# Edits to a minibinder against GTP pyrophosphokinase

The target was GTP pyrophosphokinase from Eubacteriales, possibly a single domain of it.

Target sequence: MLDQAIQIAETALAGMKGPDEGSYFEHARRVMEQMDTEEEKTVAILHDVVEDGDLSLKDLQNAGFPRNVVEAVGQLTKRPDMTYFEYIDDISCNPLAAKVKIAEILDNQDEPRVKKMSFCTFNLEERMKRSLEILKQGIEANTR

Starting binder sequence: SRDEKRREILERLYRKYRGALRIILSMLIDIVEEGRVSDETLREMVREVIEIWGVEELREVLRQ

In silico complex, binder last:
């Protein structure tokens, strides 16, 4: 399962880079490396392939990934009809998706430019903190 | 409309970028959709993102 997911993500994100020249596949691998279980790692490595690759959720189903993995990847893919906090709220209802999203936000908080935004009209740092609160509360509420 | 064009630009950039910048872009989309800030304030927010993050493509939003 995990080895197949890594191959799919490497192919789907091949040559895609961010503004810092960072590979999108390497980004997905960093998030995966923060996870504990094979299931969590699979969701993490696949979390961006639907938005930025040529893959659909149906393609993941057809590849044989479990429904809970496909569902979590789907929740991590923001739809245009959702506000940001509606998207975070939806993710918070699924501990598997929420754990992956927390790791993504924590990685983003280390970016030095995030602090520069906190002195301007746009308070990015506070929005990140609120997102983490919602996600952590969601995991607690939906985990034994 | 101007807001529709701005939203289309921001959605395209949202799909292109990752990390904290993706969060910023999703929040700019929400601001455009809800109309909670003046045009002047939105332009200030966009210029700030351009200056701090170097995303020159966001100037397309300012041209609207």
């Amino acid at each position: 399962m995990l080895d197949q997911a890594i191959q799919i993500a490497e192919t789907a994100l091949a040559g895609m880079k961010g503004p810092d020249e960072g590979s999108y596949f390497e980004h997905a691998r960093r998030v995966m490396e923060q996870m504990d279980t094979e299931e969590e790692k699979t969701v993490a490595i696949l979390h961006d392939v639907v938005e930025d690759g040529d893959l659909s959720l149906k393609d993941l189903q057809n590849a044989g990934f479990p429904r809970n993995v496909v569902e979590a990847v789907g929740q991590l893919t923001k739809r245009p009809d959702m506000t940001y906090f509606e998207y975070i709220d939806d993710i918070s209802c699924n501990p598997l998706a929420a754990k992956v999203k927390i790791a993504e936000i924590l990685d983003n908080q280390d970016e030095p430019r995030v602090k520069k935004m906190s002195f301007c009209t746009f308070n990015l740092e506070e929005r990140m903190k609120r997102s983490l609160e919602i996600l952590k509360q969601g995991i607690e509420a939906n985990t034994r | 409309s101007r807001d529709e064009k701005r939203r289309e630009i921001l959605e395209r950039l949202y799909r292109k970028y990752r990390g904290a910048l993706r969060i910023i872009l999703s929040m700019l989309i929400d601001i455009v959709e809800e109309g909670r800030v003046s045009d002047e304030t939105l332009r200030e927010m966009v210029r700030e993102v351009i200056e701090i993050w170097g995303v020159e493509e966001l100037r397309e939003v300012l041209r609207q």

All structures and binding effects described here were computed, not measured experimentally.

## Helix 3 and the polar contacts around helix 2

Candidate 1 introduced p.Trp53Phe into binder helix 3, where the tryptophan lay against target Glu111, Arg113, Val114 and Met117. The modelled interface deteriorated, and the starting design remained the baseline. Phenylalanine kept only Arg113 and Met117, suggesting that its smaller ring covered the patch less well than the indole.

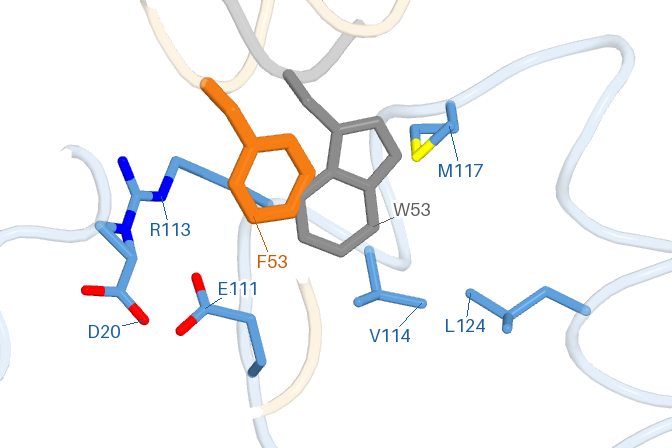
Binder edit p.Trp53Phe near target Glu111, Arg113, Val114 and Met117, with the old side chain gray, the new one orange and target residues blue. Dashes in these pictures mark polar contacts in a single prediction; the text goes by what most predictions agree on, which may be fewer bonds.

Candidate 2, p.Ser26Asp, altered a helix 2 serine that touched target Tyr84. The edit was expected to reduce affinity. Aspartate formed a salt bridge with target Lys78, but binder Ile23 lost contact with Tyr84. The new ion pair may not have repaid the cost of removing water from a carboxylate beside an aromatic ring.

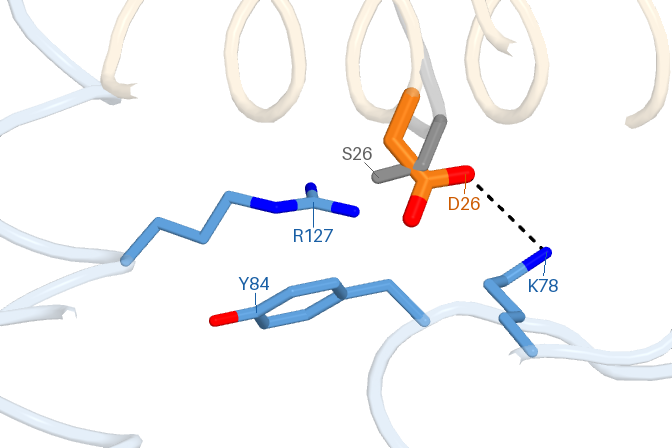
Edit p.Ser26Asp with target Lys78, Tyr84 and Arg127.

Candidate 3 combined p.Arg7Glu + p.Arg18Lys. Binder Arg7, in helix 1, had no stable target contact, while Arg18, in the following loop, rested on target Tyr24 and Asp48. This was a poorer predicted binder. Glu7 stayed unengaged, whereas Lys18 kept both partners and formed salt bridges with target Asp48 and Asp52. These contacts did not explain the decline.

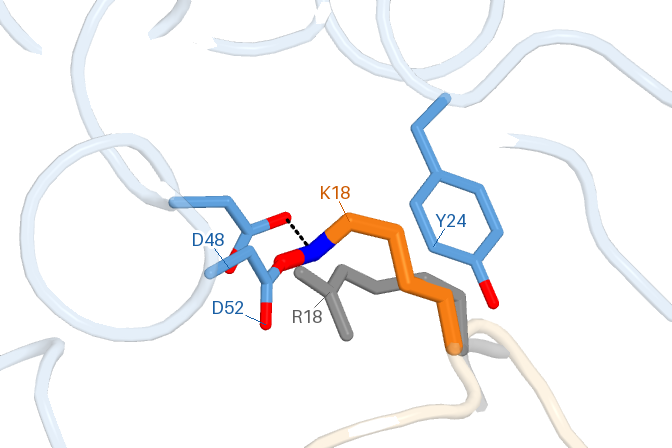
Edit p.Arg18Lys with target Tyr24, Asp48 and Asp52.

In candidate 4, p.Arg22Ser + p.Trp53Phe replaced a helix 2 arginine salt-bridged to target Asp48 and Glu51, along with the tryptophan on the target's Glu111–Met117 patch. Predicted affinity decreased. Ser22 found no lasting partner, and Phe53 touched target Arg113, Val114 and Met117 but not Glu111. Because the phenylalanine had been unfavorable alone, the serine need not have contributed.

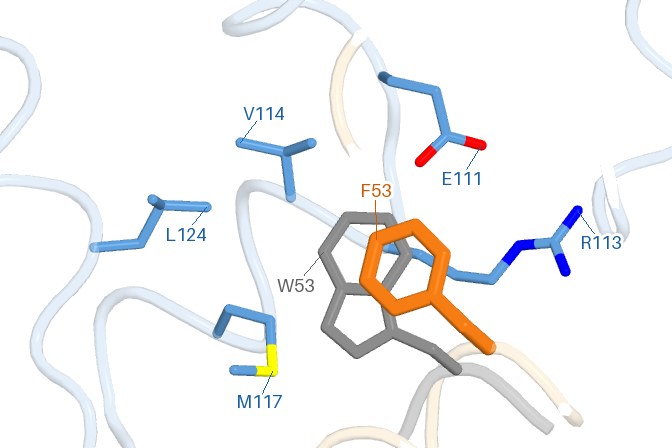
Edit p.Trp53Phe with target Glu111, Arg113, Val114 and Met117.

Candidate 5 carried p.Glu44Phe + p.Glu48Asp in helix 3, where binder Glu44 grazed target Thr121 and binder Glu48 lay on target Met117 and Cys120. The pair was expected to hurt binding. Phe44 settled against Thr121, while the shorter side chain at binder position 48 retained only Cys120. Lost coverage of Met117 or a partly exposed phenyl ring could have been responsible.

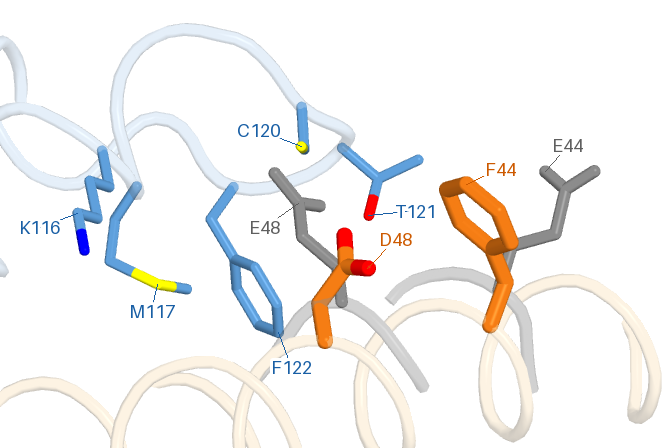
Edits p.Glu44Phe + p.Glu48Asp with target Met117, Cys120 and Thr121.

Candidate 6 made the single edit p.Arg22Asn, at the arginine paired with target Asp48 and Glu51. Predicted affinity was essentially unchanged, and the starting design stayed as the baseline. Asparagine made no persistent contact, although binder Arg18 now touched Glu51. The salt bridges apparently offered little net benefit, as is common when water competes for the charges.

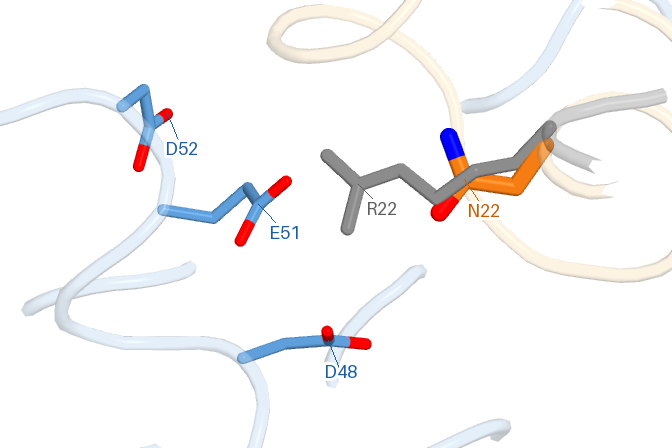
Edit p.Arg22Asn with target Asp48, Glu51 and Asp52.

## The helix 2 face and neighboring positions

Candidate 7, p.Ile24Val, changed a helix 2 residue seated on target Phe122 and Leu124. The modelled interface improved, and this design became the baseline. Valine retained both partners; elsewhere, binder Ala20 gained target Glu111 and binder Trp53 lost target Val114. A smaller hydrophobic side chain may have let the helix sit more comfortably, although the contacts showed no clear cause.

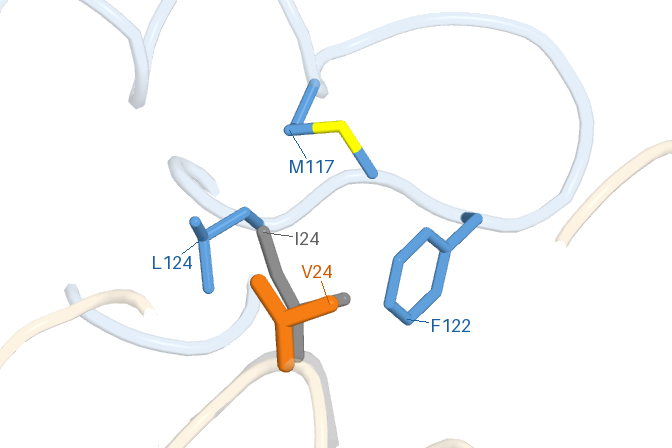
Edit p.Ile24Val with target Met117, Phe122 and Leu124.

Candidate 8 applied p.Trp53Phe to this baseline, in which the tryptophan contacted target Glu111, Arg113 and Met117. Predicted affinity decreased sharply. Phenylalanine again held only Arg113 and Met117, supporting the inference that this site needed the broader ring.

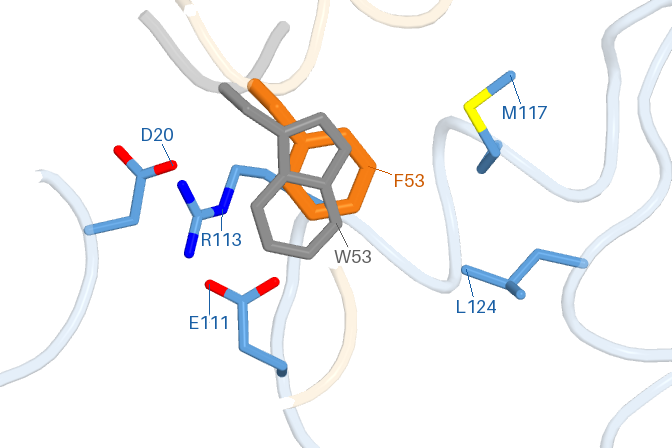
Edit p.Trp53Phe with target Glu111, Arg113 and Met117.

Candidate 9 paired p.Gly19Tyr + p.Ser26Asp. The glycine, in the loop before binder helix 2, only brushed target Asn108, and the serine touched target Tyr84. The result was a much poorer predicted binder. Tyr19 reached target Tyr24 and His27, and Asp26 formed salt bridges with target Lys78 and Arg127, but binder Ile23 lost target Tyr84 and Leu124. The bulkier loop residue may have compounded the penalty seen earlier with aspartate alone.

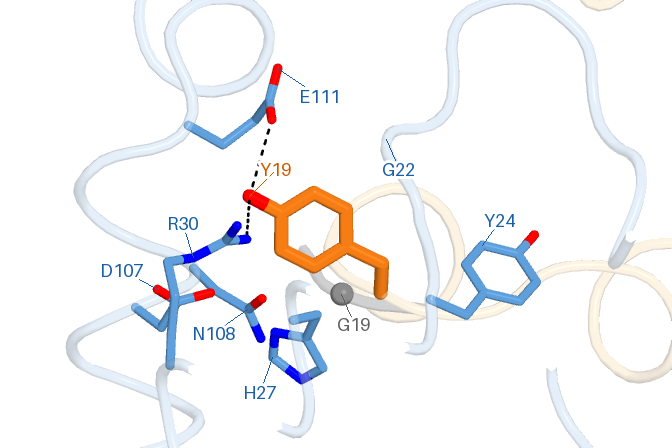
Edit p.Gly19Tyr with target Tyr24, His27 and Asn108.

Candidate 10 was p.Glu11Gln + p.Asp30Ser. Glu11, in binder helix 1, made marginal contact with target Pro80; Asp30, in helix 2, touched target Thr83 and hydrogen-bonded to the Tyr84 backbone. These edits were expected to reduce affinity. Gln11 rested on Pro80, while Ser30 exchanged the aspartate's contacts for a hydrogen bond to target Arg127. Weaker anchoring near Tyr84 was one possible cause, though neither edit was tested alone.

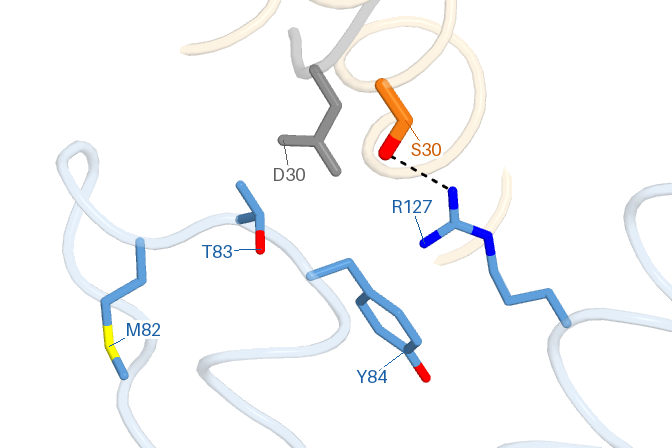
Edit p.Asp30Ser with target Thr83, Tyr84 and Arg127.

In candidate 11, p.Ser26Leu + p.Asp30Met replaced the serine beside target Tyr84 and the aspartate that engaged target Thr83 and the Tyr84 backbone. Predicted affinity increased, and both edits entered the baseline. The binder shifted, placing Leu26 against target Lys78, Tyr84 and Tyr87, and Met30 against target Tyr84, Phe85 and Arg127. Binder Glu11 also gained a salt bridge with Lys78. Together, the nonpolar side chains probably suited this aromatic surface better than the small polar ones had.

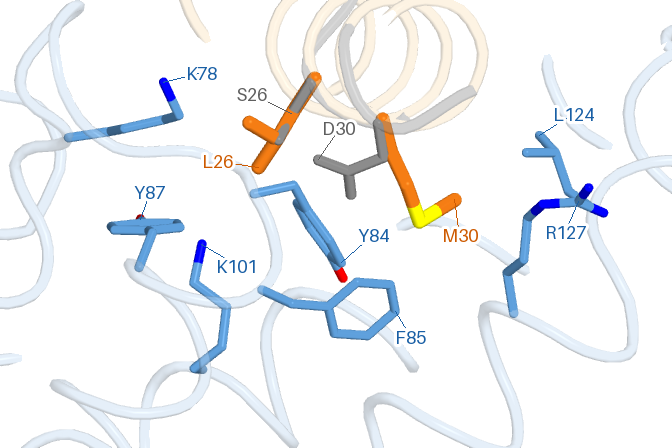
Edits p.Ser26Leu + p.Asp30Met with target Lys78, Tyr84, Phe85, Tyr87 and Arg127, the old binder superposed on the new pose.

Candidate 12, p.Glu48Arg, changed a helix 3 glutamate that now lay on target Met117, Phe119 and Cys120 and hydrogen-bonded to the backbone of Ser118, Phe119 and Cys120. The edit was expected to hurt binding. Arginine had no stable contact there. It could not accept hydrogen bonds from backbone amides as a carboxylate can, and its length and positive charge may have fitted poorly near target Lys116.

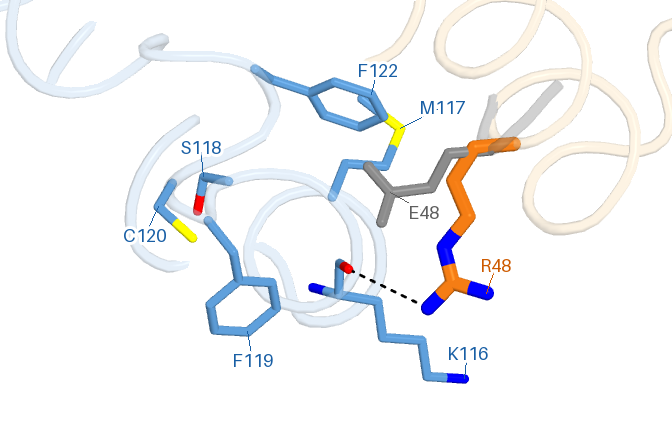
Edit p.Glu48Arg with target Lys116, Met117, Ser118, Phe119 and Cys120.

Candidate 13 reverted one position with p.Met30Asp, replacing the methionine on target Tyr84, Phe85 and Arg127. The modelled interface deteriorated markedly. Aspartate stayed beside Tyr84 and formed a salt bridge with Arg127, but lost Phe85. This isolated a contribution from Met30 and suggested that, with Leu26 present, nonpolar coverage was worth more than the ion pair.

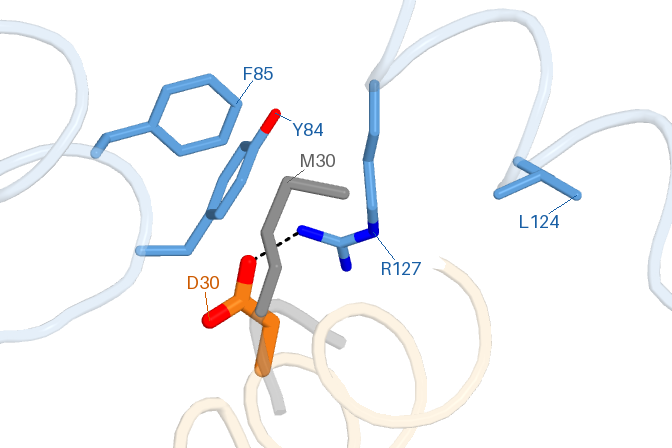
Edit p.Met30Asp with target Tyr84, Phe85 and Arg127.

## Polar anchors and adjacent packing

Candidate 14 combined p.Glu11Asp + p.Glu33Arg. Binder Glu11 paired with target Lys78 and touched Pro80; binder Glu33, late in helix 2, touched target Thr83 and hydrogen-bonded to the Tyr84 backbone. It was a far poorer predicted binder. Its placement was too uncertain to assign new contacts. Shortening one acid and reversing the other's charge could each have removed an anchor.

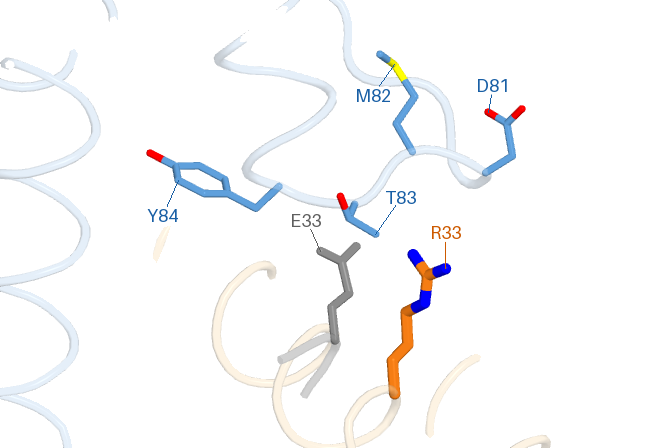
Edit p.Glu33Arg with target Asp81, Met82, Thr83 and Tyr84.

Candidate 15 carried p.Arg18Leu + p.Glu33Gln. The loop arginine lay against target Leu13, Met16, Tyr24 and Asp48 and hydrogen-bonded to the Asp48 and Val50 backbone, while the glutamate engaged target Thr83 and Tyr84. Predicted affinity decreased steeply, and no reliable binding geometry emerged. Leucine lacks arginine's side-chain donors, and glutamine is a weaker acceptor than glutamate, so either edit might have mattered.

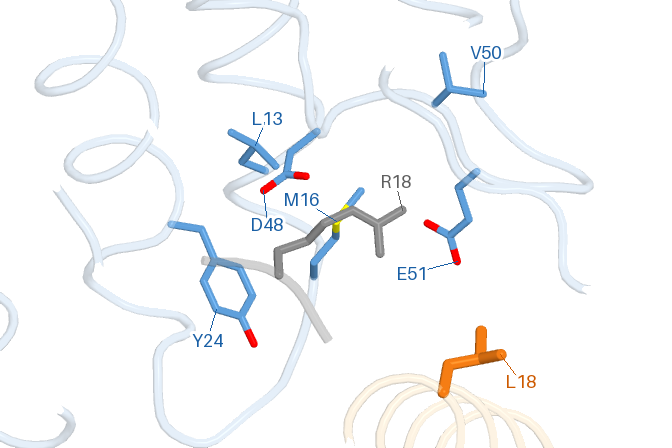
Edit p.Arg18Leu with target Met16, Tyr24, Asp48 and Val50, the variant superposed on the earlier design's pose.

Candidate 16, p.Leu26Ser + p.Glu33Asp, altered the leucine on target Lys78, Tyr84 and Tyr87 and the glutamate bonded to the Tyr84 backbone. The combination was expected to reduce affinity substantially. Ser26 kept only Tyr84, and Asp33 lost the hydrogen bond and scarcely reached target Thr83. Binder Ile31 and Glu34 also left target Arg127, suggesting that this end of helix 2 had loosened.

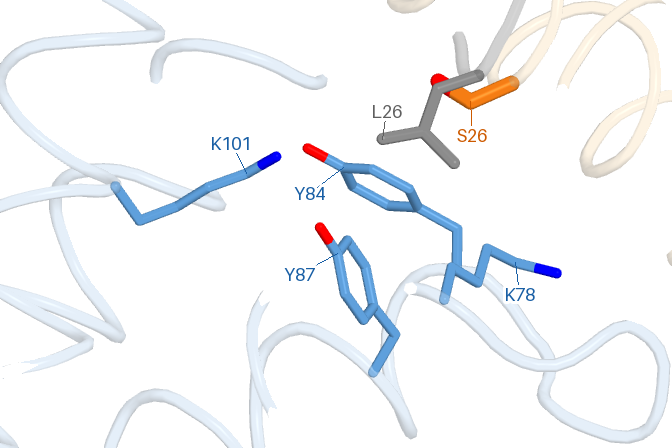
Edit p.Leu26Ser with target Lys78, Tyr84 and Tyr87.

In candidate 17, p.Glu33Asp + p.Glu44Arg changed the same helix 2 glutamate at target Thr83 and Tyr84, plus a helix 3 glutamate touching target Phe119. The modelled interface deteriorated. Arg44 kept Phe119, but Asp33 again missed the backbone hydrogen bond, probably because it was too short. The decline was milder than in candidate 16, consistent with a role for Leu26, although the accompanying edits differed.

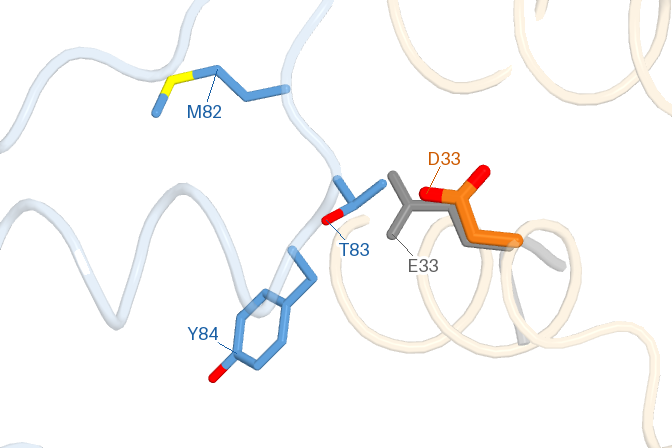
Edit p.Glu33Asp with target Met82, Thr83 and Tyr84.

Candidate 18 was p.Arg22His + p.Glu48Met. Binder Arg22 formed a salt bridge with target Asp48, and binder Glu48 engaged the side chains and backbone of the target's Met117–Cys120 segment. The pair was expected to hurt binding considerably. His22 had no lasting contact, while Met48 touched target Cys120 and Thr121 without the backbone hydrogen bonds. Since Arg22 had earlier seemed dispensable, the change at position 48 was a plausible but unproven cause.

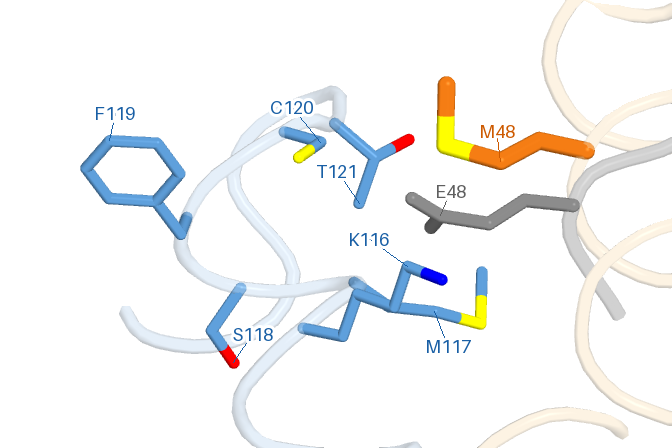
Edit p.Glu48Met with target Met117, Ser118, Phe119, Cys120 and Thr121.

Candidate 19 introduced p.Ile23Phe + p.Glu48Thr. The helix 2 isoleucine touched target Glu104 and Asn108, and the helix 3 glutamate was bonded to the target's Ser118–Cys120 backbone. The edits were expected to enhance affinity, and both joined the baseline. Phe23 reached target Ile105, Asn108, Val114, Leu124 and Met128, whereas Thr48 only skimmed target Met117, Cys120 and Thr121. Binder Leu28 and Ile31 also gained target Phe122. Filling a largely hydrophobic pocket may have outweighed the lost hydrogen bonds, but neither edit was isolated.

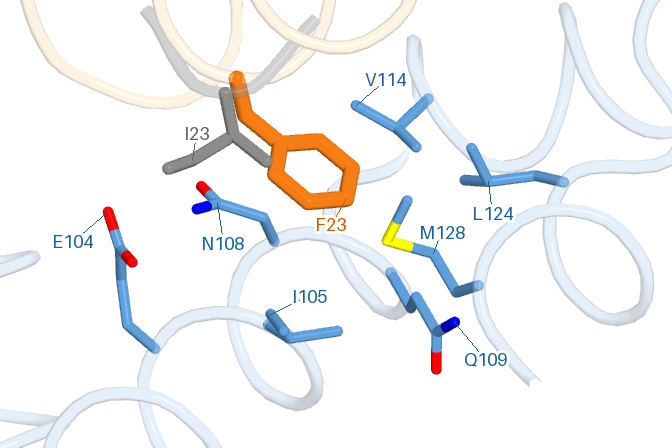
Edit p.Ile23Phe with target Ile105, Asn108, Val114, Leu124 and Met128.

## The resulting interface

Candidate 19 was the best design overall, carrying p.Ile23Phe + p.Ile24Val + p.Ser26Leu + p.Asp30Met + p.Glu48Thr. It was a far better predicted binder than the starting design, and its interface was modelled with confidence.

Final binder sequence: SRDEKRREILERLYRKYRGALRFVLLMLIMIVEEGRVSDETLREMVRTVIEIWGVEELREVLRQ

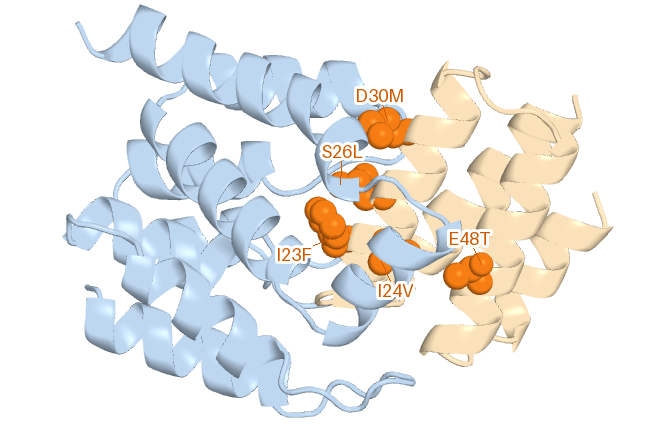
The whole final complex, with the target pale blue, the binder pale orange and side chains differing from the start as orange spheres.

The predictions favored a nonpolar face on binder helix 2. This meant an aromatic residue at position 23 among target Ile105, Val114, Leu124 and Met128, leucine at 26 against target Lys78 and Tyr84, and methionine at 30 over target Tyr84, Phe85 and Arg127. Of these, only Met30 was supported by a single-edit comparison. Position 24 preferred valine to isoleucine, and position 53 preferred tryptophan to phenylalanine against target Arg113 and Met117. Binder Leu28, Ile31, Met45 and Val49 completed the packing around target Phe122.

Among polar residues, the predictions favored keeping binder Glu33 at the target's Tyr84 backbone, Arg18 beside target Tyr24 and Asp48, and Glu11 at target Lys78, although all were changed only in paired edits. Binder Arg22 could give way to asparagine in the starting design, and binder Glu48 to threonine when Phe23 accompanied it. The predictions argued against aspartate at 26 or 30, arginine at 48 and a smaller ring at 53. Added salt bridges repeatedly failed to raise predicted affinity where hydrophobic packing was lost.